# Fitting a nanobody to a DUF86 domain-containing protein

This site on a DUF86 domain-containing protein from the Microgenomates group posed a mixed chemical problem: covering a helical surface of small and aliphatic side chains while accommodating nearby tyrosines and acids, whose polar groups are costly to bury without partners. Every structure and binding outcome here came from computational prediction, not measurement.

Target sequence: MAIDKNLIKAKLEELKTAIRKIENMDLTMEMILGDEDIQDLIDRRMQIAIESCIDISTHLSAGLELPRKEYASDVFLLLGENNILSNDIARKMAGAVGLRNILVHEYAEIDYKLAYSDLEAKLKDLKTFGRETIEFLEKH

Starting nanobody: EVQLVESGGGLVQAGGSLRLFCAASGFTIYETFIAWLRQAPGKRREWVALIFNEYFPLYADSVKDRFTISRDNAKNTVSLQMNSLKPEDTAIYFCARPESGGKYLWGQGTQVTVSS

The two are predicted to dock like this:
Amino acid sequence: MAIDKNLIKAKLEELKTAIRKIENMDLTMEMILGDEDIQDLIDRRMQIAIESCIDISTHLSAGLELPRKEYASDVFLLLGENNILSNDIARKMAGAVGLRNILVHEYAEIDYKLAYSDLEAKLKDLKTFGRETIEFLEKH
Amino acid sequence: EVQLVESGGGLVQAGGSLRLFCAASGFTIYETFIAWLRQAPGKRREWVALIFNEYFPLYADSVKDRFTISRDNAKNTVSLQMNSLKPEDTAIYFCARPESGGKYLWGQGTQVTVSS
């Protein structure tokens, strides 16, 4: 299977848009904790961002004919092992899978402070994933 | 049978350290959330720490920088290293697997008592 660069570029635009929408909210932890509508928006936008990255990583792995992995976090780690992503970003993206799983499950007592305690850093990691993906595509 | 069993609790002086263990059987902890919660006398259970994988641990503010959650996939265990213990850390500590619909698989709990 070959890499479909147009598919990846479309997913990168979804990622960029989701990140921009979160950043435009100018969120503080107080806003997140105090407003269920804000919680719904950030949850959905973060879920879209992380799922776009998962879709990109799955497509890259398949297009490069890398070993199939059952878990999304292992796909990111495999891309790091194969120098498609830096190891640092591969590991941070493996952690982002944990956040996605919180967002898609109904864990009644998960504190939003726990989930979003480092939102700015998480957004930076997603941006860096996007940049490294673009750099890989430009060289291949 | 799916179960979680806590161990490692005990009596410790303030400022001391203790390591708790949570052994899982009947399922793999790989890519599964495991949490530590605690319940002090007369209080509600509260979240202490949560781990999905080594790249996604979370901590309650009250224990951040003092407690470390980690996992050992080969032993199918999660541990909680507790440093700089305070009397207010006295509680029964539980490990739990959060499940869909707000349900949890709970362990029996292990008592931690911190003397002043």

Numbering is sequential along each chain, not an antibody scheme. Mutations were always in the nanobody, and each round was built on and compared with the template, meaning the best design so far.

## Round 1: F56Y/P98L

F56 in CDR2 lay against target G95, G98, L99 and I102, while P98 in CDR3 met target Y107. The variant ranked far lower and could not be placed reliably. Adding a hydroxyl at the nonpolar helical patch may have been costly, though neither mutation was isolated.

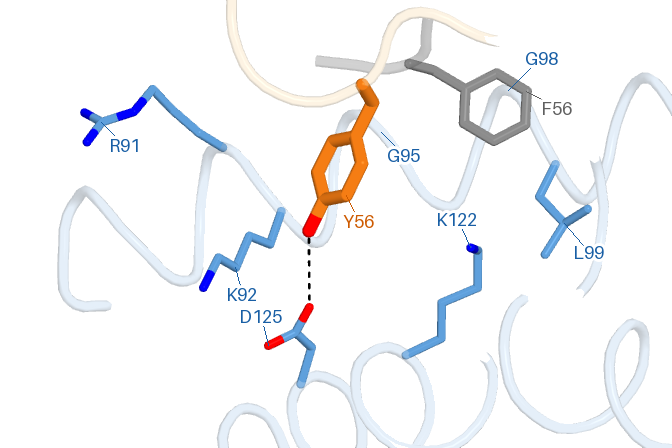
F56Y near target G95, G98 and L99, with the old side chain gray, the new one orange and target residues blue. The close-ups each come from a single predicted structure, whose polar contacts are dashed; the description keeps to bonds found in a majority of the models.

## Round 2: F56L/G102N

This pair replaced the same helix-covering ring and CDR3's G102, which grazed target A108. It ranked far below the template, with no dependable binding geometry. Leucine may have covered the glycine-rich surface poorly, or CDR3 may have needed its flexible glycine.

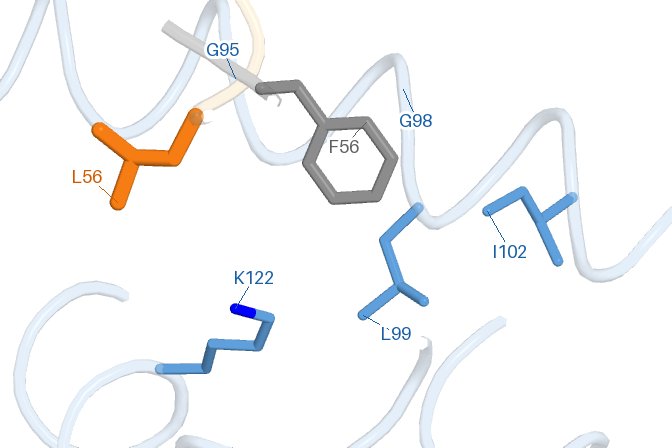
F56L overlaid on the template's pose, beside target G95, G98, L99 and I102.

## Round 3: Y30F/L58M

Y30 in CDR1 contacted target Y71 and hydrogen-bonded to target D74; L58 in CDR2 touched target L114. The result ranked far lower, and its orientation was uncertain. Phenylalanine lacks a side-chain donor for the aspartate, a plausible cost, although the more flexible methionine could have contributed.

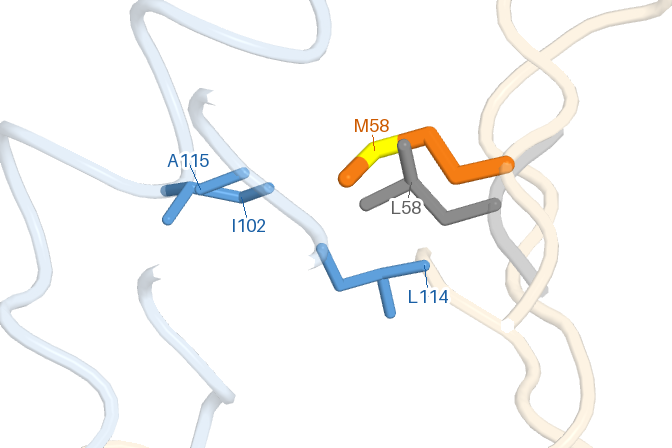
L58M with target I102, L114 and A115.

## Round 4: P98G/Y104F

Within CDR3, P98 rested on target Y107, and Y104 brushed target A108 and E109. Changing both ranked the design far lower. No convincing complex emerged, perhaps because glycine removed nonpolar contact and loosened the loop, or because the tyrosine hydroxyl mattered.

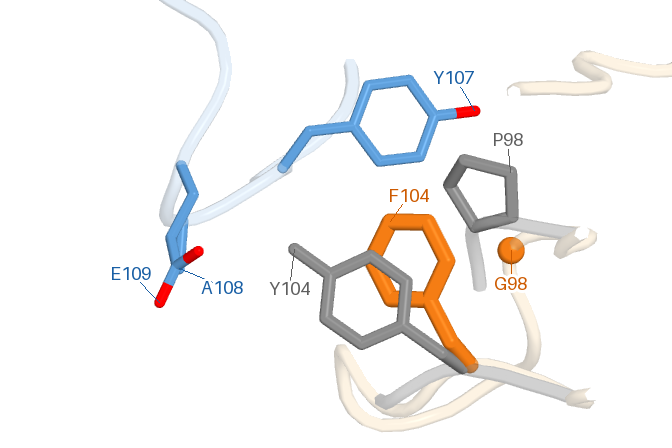
P98G/Y104F overlaid on the template's pose, near target Y107, A108 and E109.

## Round 5: Y30M/Y55E

Y30 supplied the hydrogen bond to target D74, and Y55 in CDR2 covered target L77, R91 and A94. This variant ranked far lower, leaving its contacts unresolved. Methionine could not replace that bond, and glutamate probably suited the partly hydrophobic patch poorly despite the nearby arginine.

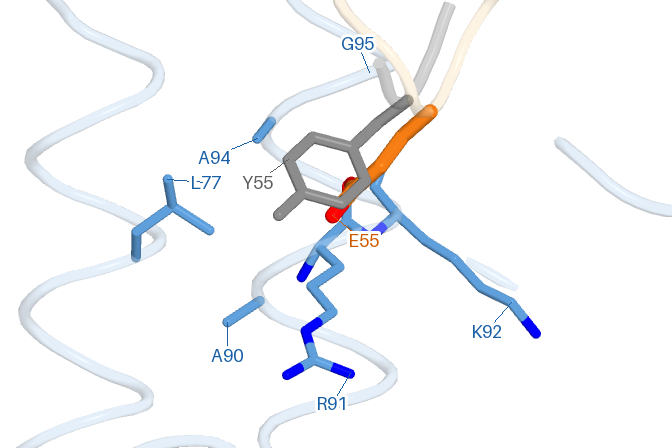
Y55E overlaid on the template's pose, beside target L77, R91 and A94.

## Round 6: E31Y/Y59L

E31 in CDR1 touched target Y71 and hydrogen-bonded to target S73, but sat near the like-charged target D74. CDR2's Y59 skimmed target L114. The pair ranked far lower and had no trustworthy placement. Any relief of charge repulsion may have been outweighed by losing glutamate's hydrogen bond.

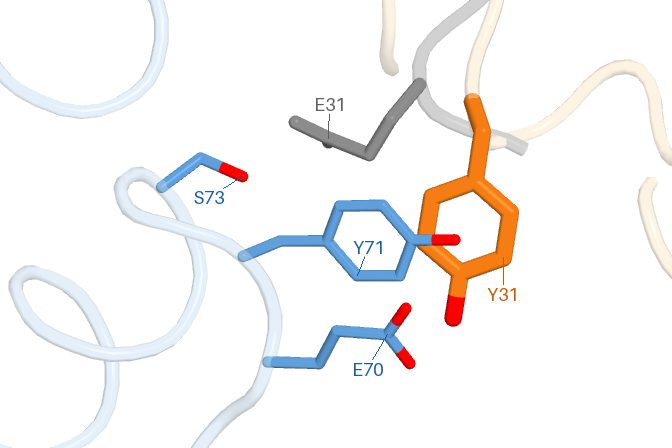
E31Y overlaid on the template's pose, near target E70, Y71 and S73.

## Round 7: N53M/F56Q/G101R

N53 in CDR2 hydrogen-bonded to the backbone of target A94, F56 covered the adjoining helix surface, and CDR3's G101 had no consistent partner. The triple ranked far lower, without a reliable complex. Removing a polar anchor while making a hydrophobic contact polar plausibly mismatched both surfaces.

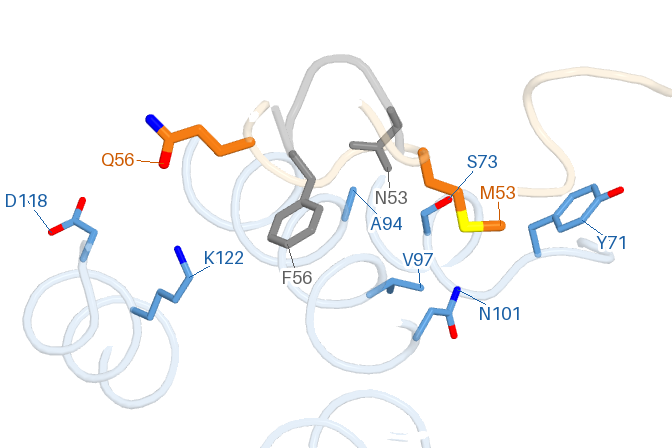
N53M/F56Q overlaid on the template's pose, with target A94, V97 and N101.

## Round 8: P98L/E99F/S100K

In CDR3, P98 contacted target Y107, while E99 and S100 only grazed target Y107 and H105, respectively. This design ranked higher and became the template.

L98 reached target I110 as well as Y107, and K100 lay against target H105 and Y107. F99 remained marginal. The longer side chains at 98 and 100 probably added useful packing, though credit could not be divided. P98L's presence here also made F56Y the likelier problem in round 1.

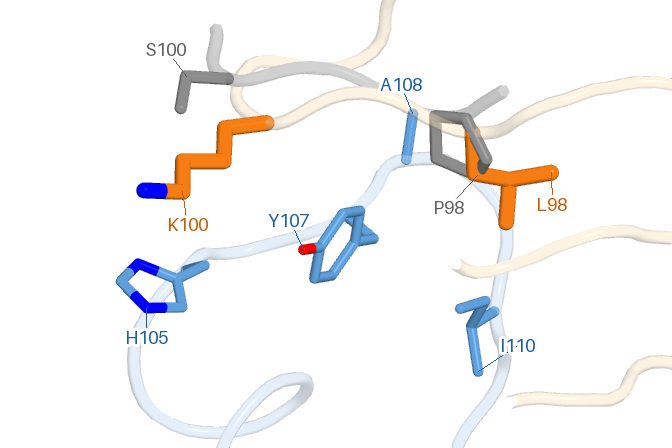
P98L/S100K with target H105, Y107 and I110.

## Round 9: Y30F/F33N

Y30 still bonded to target D74, and F33 in CDR1 spanned target G98, N101, I102 and Y107. Against the new template, the variant ranked far lower, and its contacts could not be trusted. It likely suffered from losing a donor, a ring bridging helix and loop, or both.

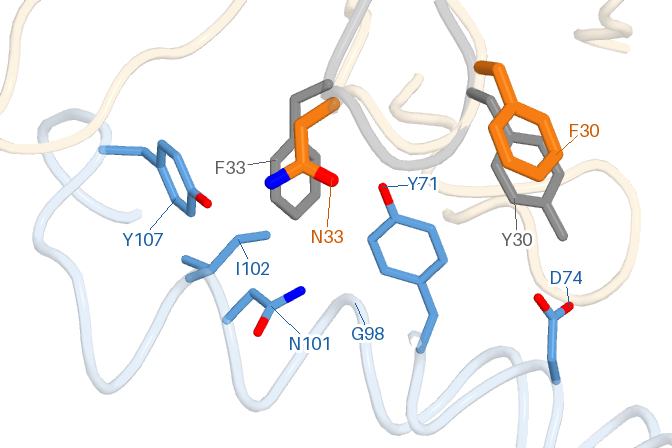
Y30F/F33N with target Y71, D74, N101, I102 and Y107.

## Round 10: E31D/L50F

E31 hydrogen-bonded to target S73, and L50 in CDR2 touched target I110. Together the mutations ranked far lower. D31 kept contact with target Y71 but lost the hydrogen bond, while F50 reached target E109, I110 and L114. Aspartate was perhaps too short, and the larger ring may have crowded the interface despite touching more of it.

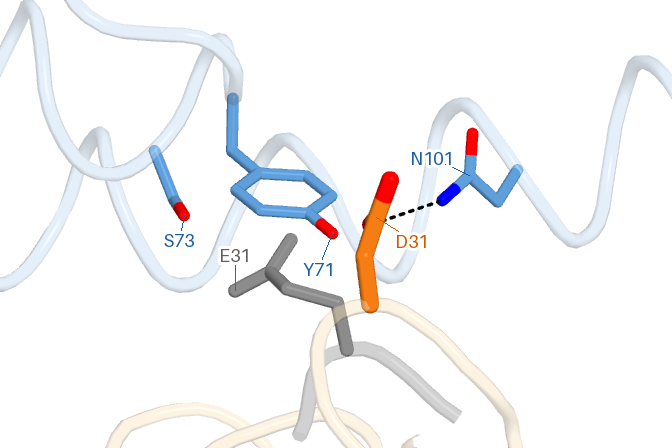
E31D with target Y71, S73 and N101.

## Round 11: F33V/Y55E

F33 bridged the target's helix and its Y107, while Y55 sat over target L77, R91 and A94. Replacing both rings gave a design that ranked far lower and could not be confidently positioned. Lost aromatic coverage was a reasonable explanation, consistent with rounds 5 and 9.

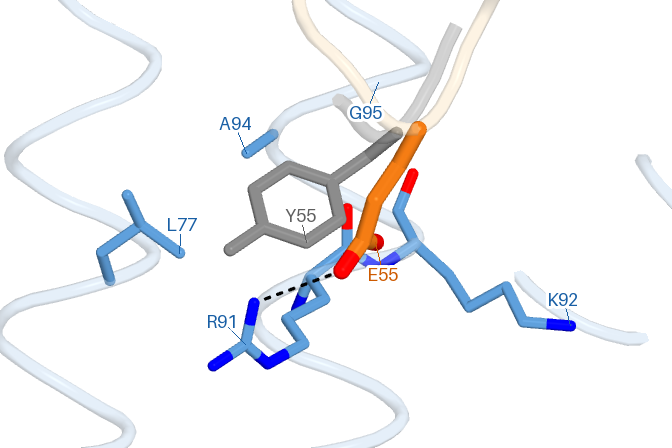
Y55E with target L77, R91 and A94.

## Round 12: T28S/F99L

T28 in CDR1 had no lasting target contact, and F99 only brushed target Y107. The pair ranked higher, so both mutations were carried forward. S28 likewise lacked a partner and L99 stayed peripheral, so the contacts did not explain the gain.

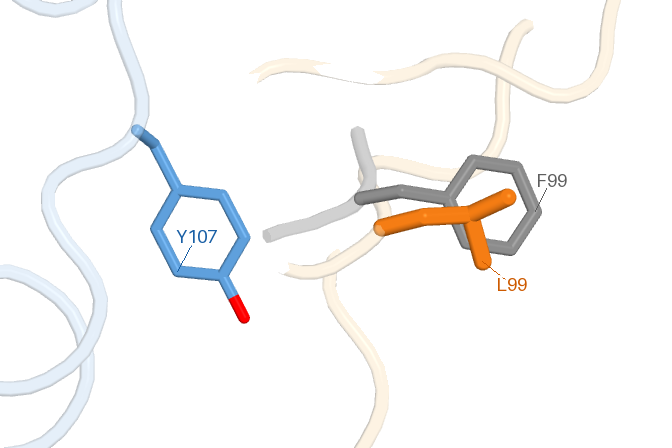
F99L beside target Y107.

## Round 13: Y30L/F52H/G102M

Y30 engaged target Y71 and D74, CDR2's F52 lay on target V97 and G98, and G102 skimmed target E106 and A108. The combination ranked far lower, with no settled arrangement. Leucine's inability to donate a side-chain hydrogen bond and histidine's polarity over a nonpolar patch were both possible causes.

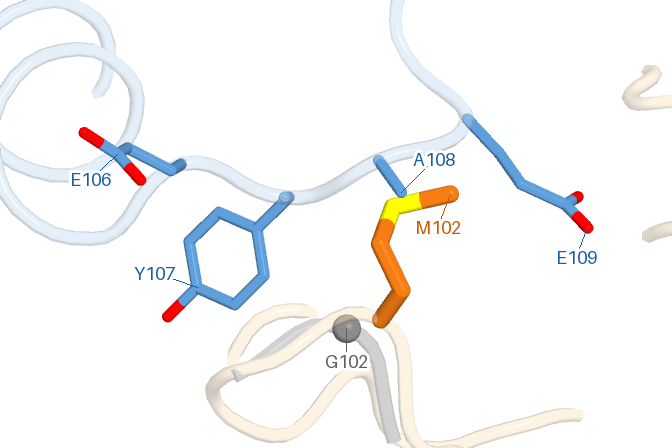
G102M overlaid on the template's pose, near target E106 and A108.

## Round 14: E31G/L98P/K100S

E31 bonded to target S73, L98 contacted target Y107 and I110, and K100 met target H105. Removing the glutamate and restoring the two original CDR3 residues ranked far lower. The complex was uncertain. Since P98 and S100 had allowed a defined interface at the start, suspicion fell partly on E31G.

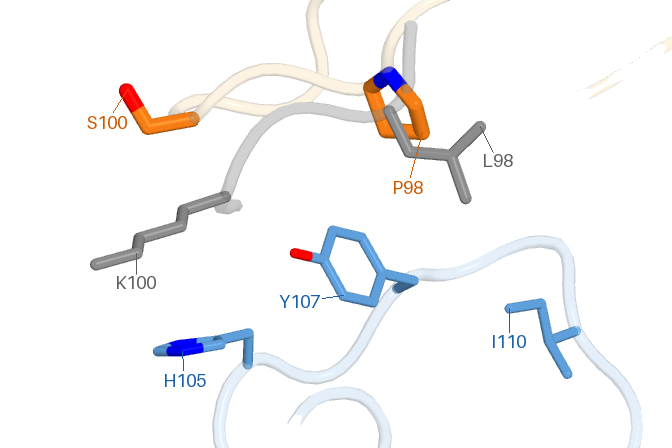
L98P/K100S overlaid on the template's pose, with target H105, Y107 and I110.

## Round 15: N53R/Y59R

N53 held the backbone of target A94, whereas Y59 lightly touched target L114. With two arginines, the design ranked far lower and yielded no credible placement. As with methionine in round 7, a long side chain at 53 may have been unable to reproduce asparagine's close backbone contact.

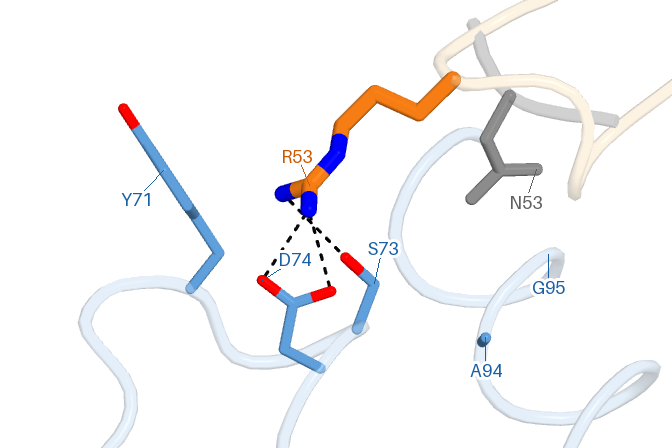
N53R with target S73, D74 and A94.

## Round 16: Y30W/F33L/F56Y

Y30 bonded to target D74, while F33 and F56 shared the surface around target G98 and I102. This variant ranked far below the template.

W30 preserved the hydrogen bond, but L33 lost target G98 and Y107. Y56 left target G98, L99 and I102, touching target K92 and G95 and bonding to target D125. Elsewhere, binder L50 gained target I102, while binder Y104 lost its packing and hydrogen bond with target E109. The new polar contact apparently could not offset the poorer central coverage.

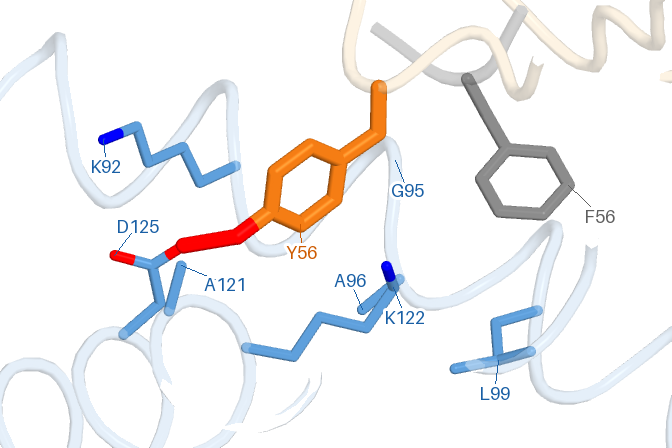
F56Y with target K92, G95, L99 and D125.

## Round 17: L99V/Y104T

L99 grazed target Y107, and Y104 both leaned on and hydrogen-bonded to target E109. The smaller pair ranked higher and became the template.

V99 remained peripheral, and T104 kept the hydrogen bond. Framework L37 and W47 gained contacts with target E109 and D111, respectively, and binder L58 reached target A115, although framework D61 lost its salt bridge to target K113. Less bulk in CDR3 may have let the framework settle against the target loop.

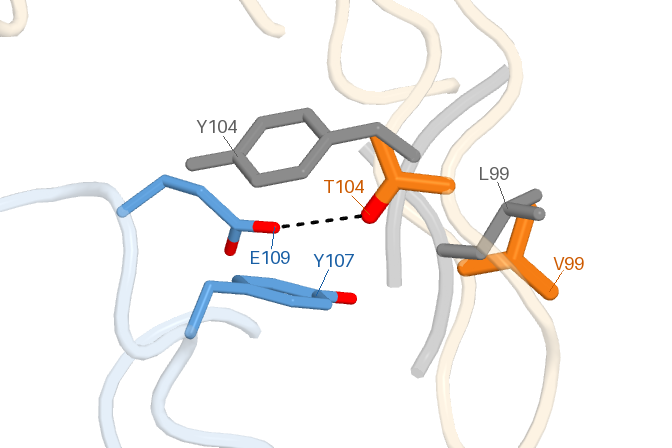
L99V/Y104T with target Y107 and E109.

## Round 18: F52Y/Y59W

F52 covered target V97 and G98, and Y59 made glancing contact with target L114. Enlarging both ranked the design far lower.

Y52 kept its contacts and added a hydrogen bond to target N101, while W59 stayed marginal. The salt bridge from binder D61 returned, but the packing just gained by L37, W47 and L58 disappeared. That pattern suggested a shift into a less favorable seating.

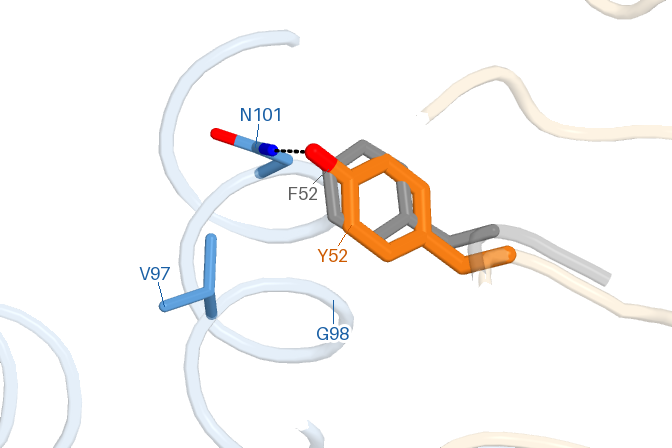
F52Y with target V97, G98 and N101.

## The final design and what the predictions favor

The best design came from round 17. It carried T28S/P98L/E99V/S100K/Y104T, ranked far higher than the start and had a confidently predicted interface.

Final sequence: EVQLVESGGGLVQAGGSLRLFCAASGFSIYETFIAWLRQAPGKRREWVALIFNEYFPLYADSVKDRFTISRDNAKNTVSLQMNSLKPEDTAIYFCARLVKGGKTLWGQGTQVTVSS

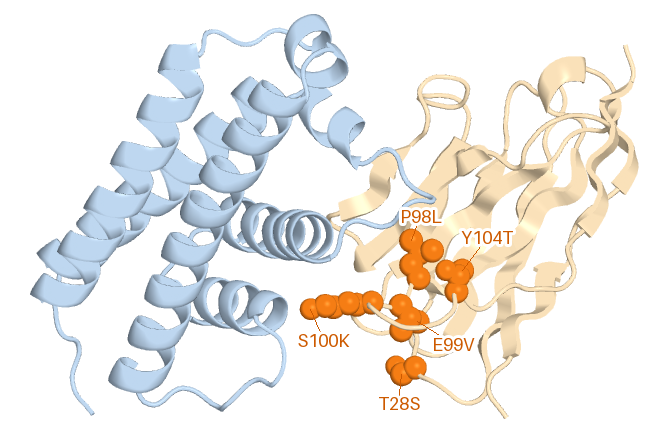
The final complex, with the target pale blue, the nanobody pale orange and side chains differing from the start as orange spheres.

Because mutations always came in groups, preferences at single positions remain inferences. The predictions favor an aromatic core of binder F33, F52, Y55 and F56 over the target's helical surface. Around it they favor polar anchors of suitable reach: a donor such as Y30 for target D74, E31 for target S73, and N53 for the backbone of target A94.

Along target H105 to A115, they favor hydrophobic contact from binder L37, W47, L50, L58 and L98, a long side chain such as K100, and a compact hydrogen-bonding residue such as T104. They disfavor shrinking the core rings, adding hydroxyls at 52 or 56, and placing an acid at 55. Extra hydrogen bonds that displace packing are best avoided, and the more promising route to predicted binding is to preserve the CDR1 and CDR2 contacts while tuning CDR3.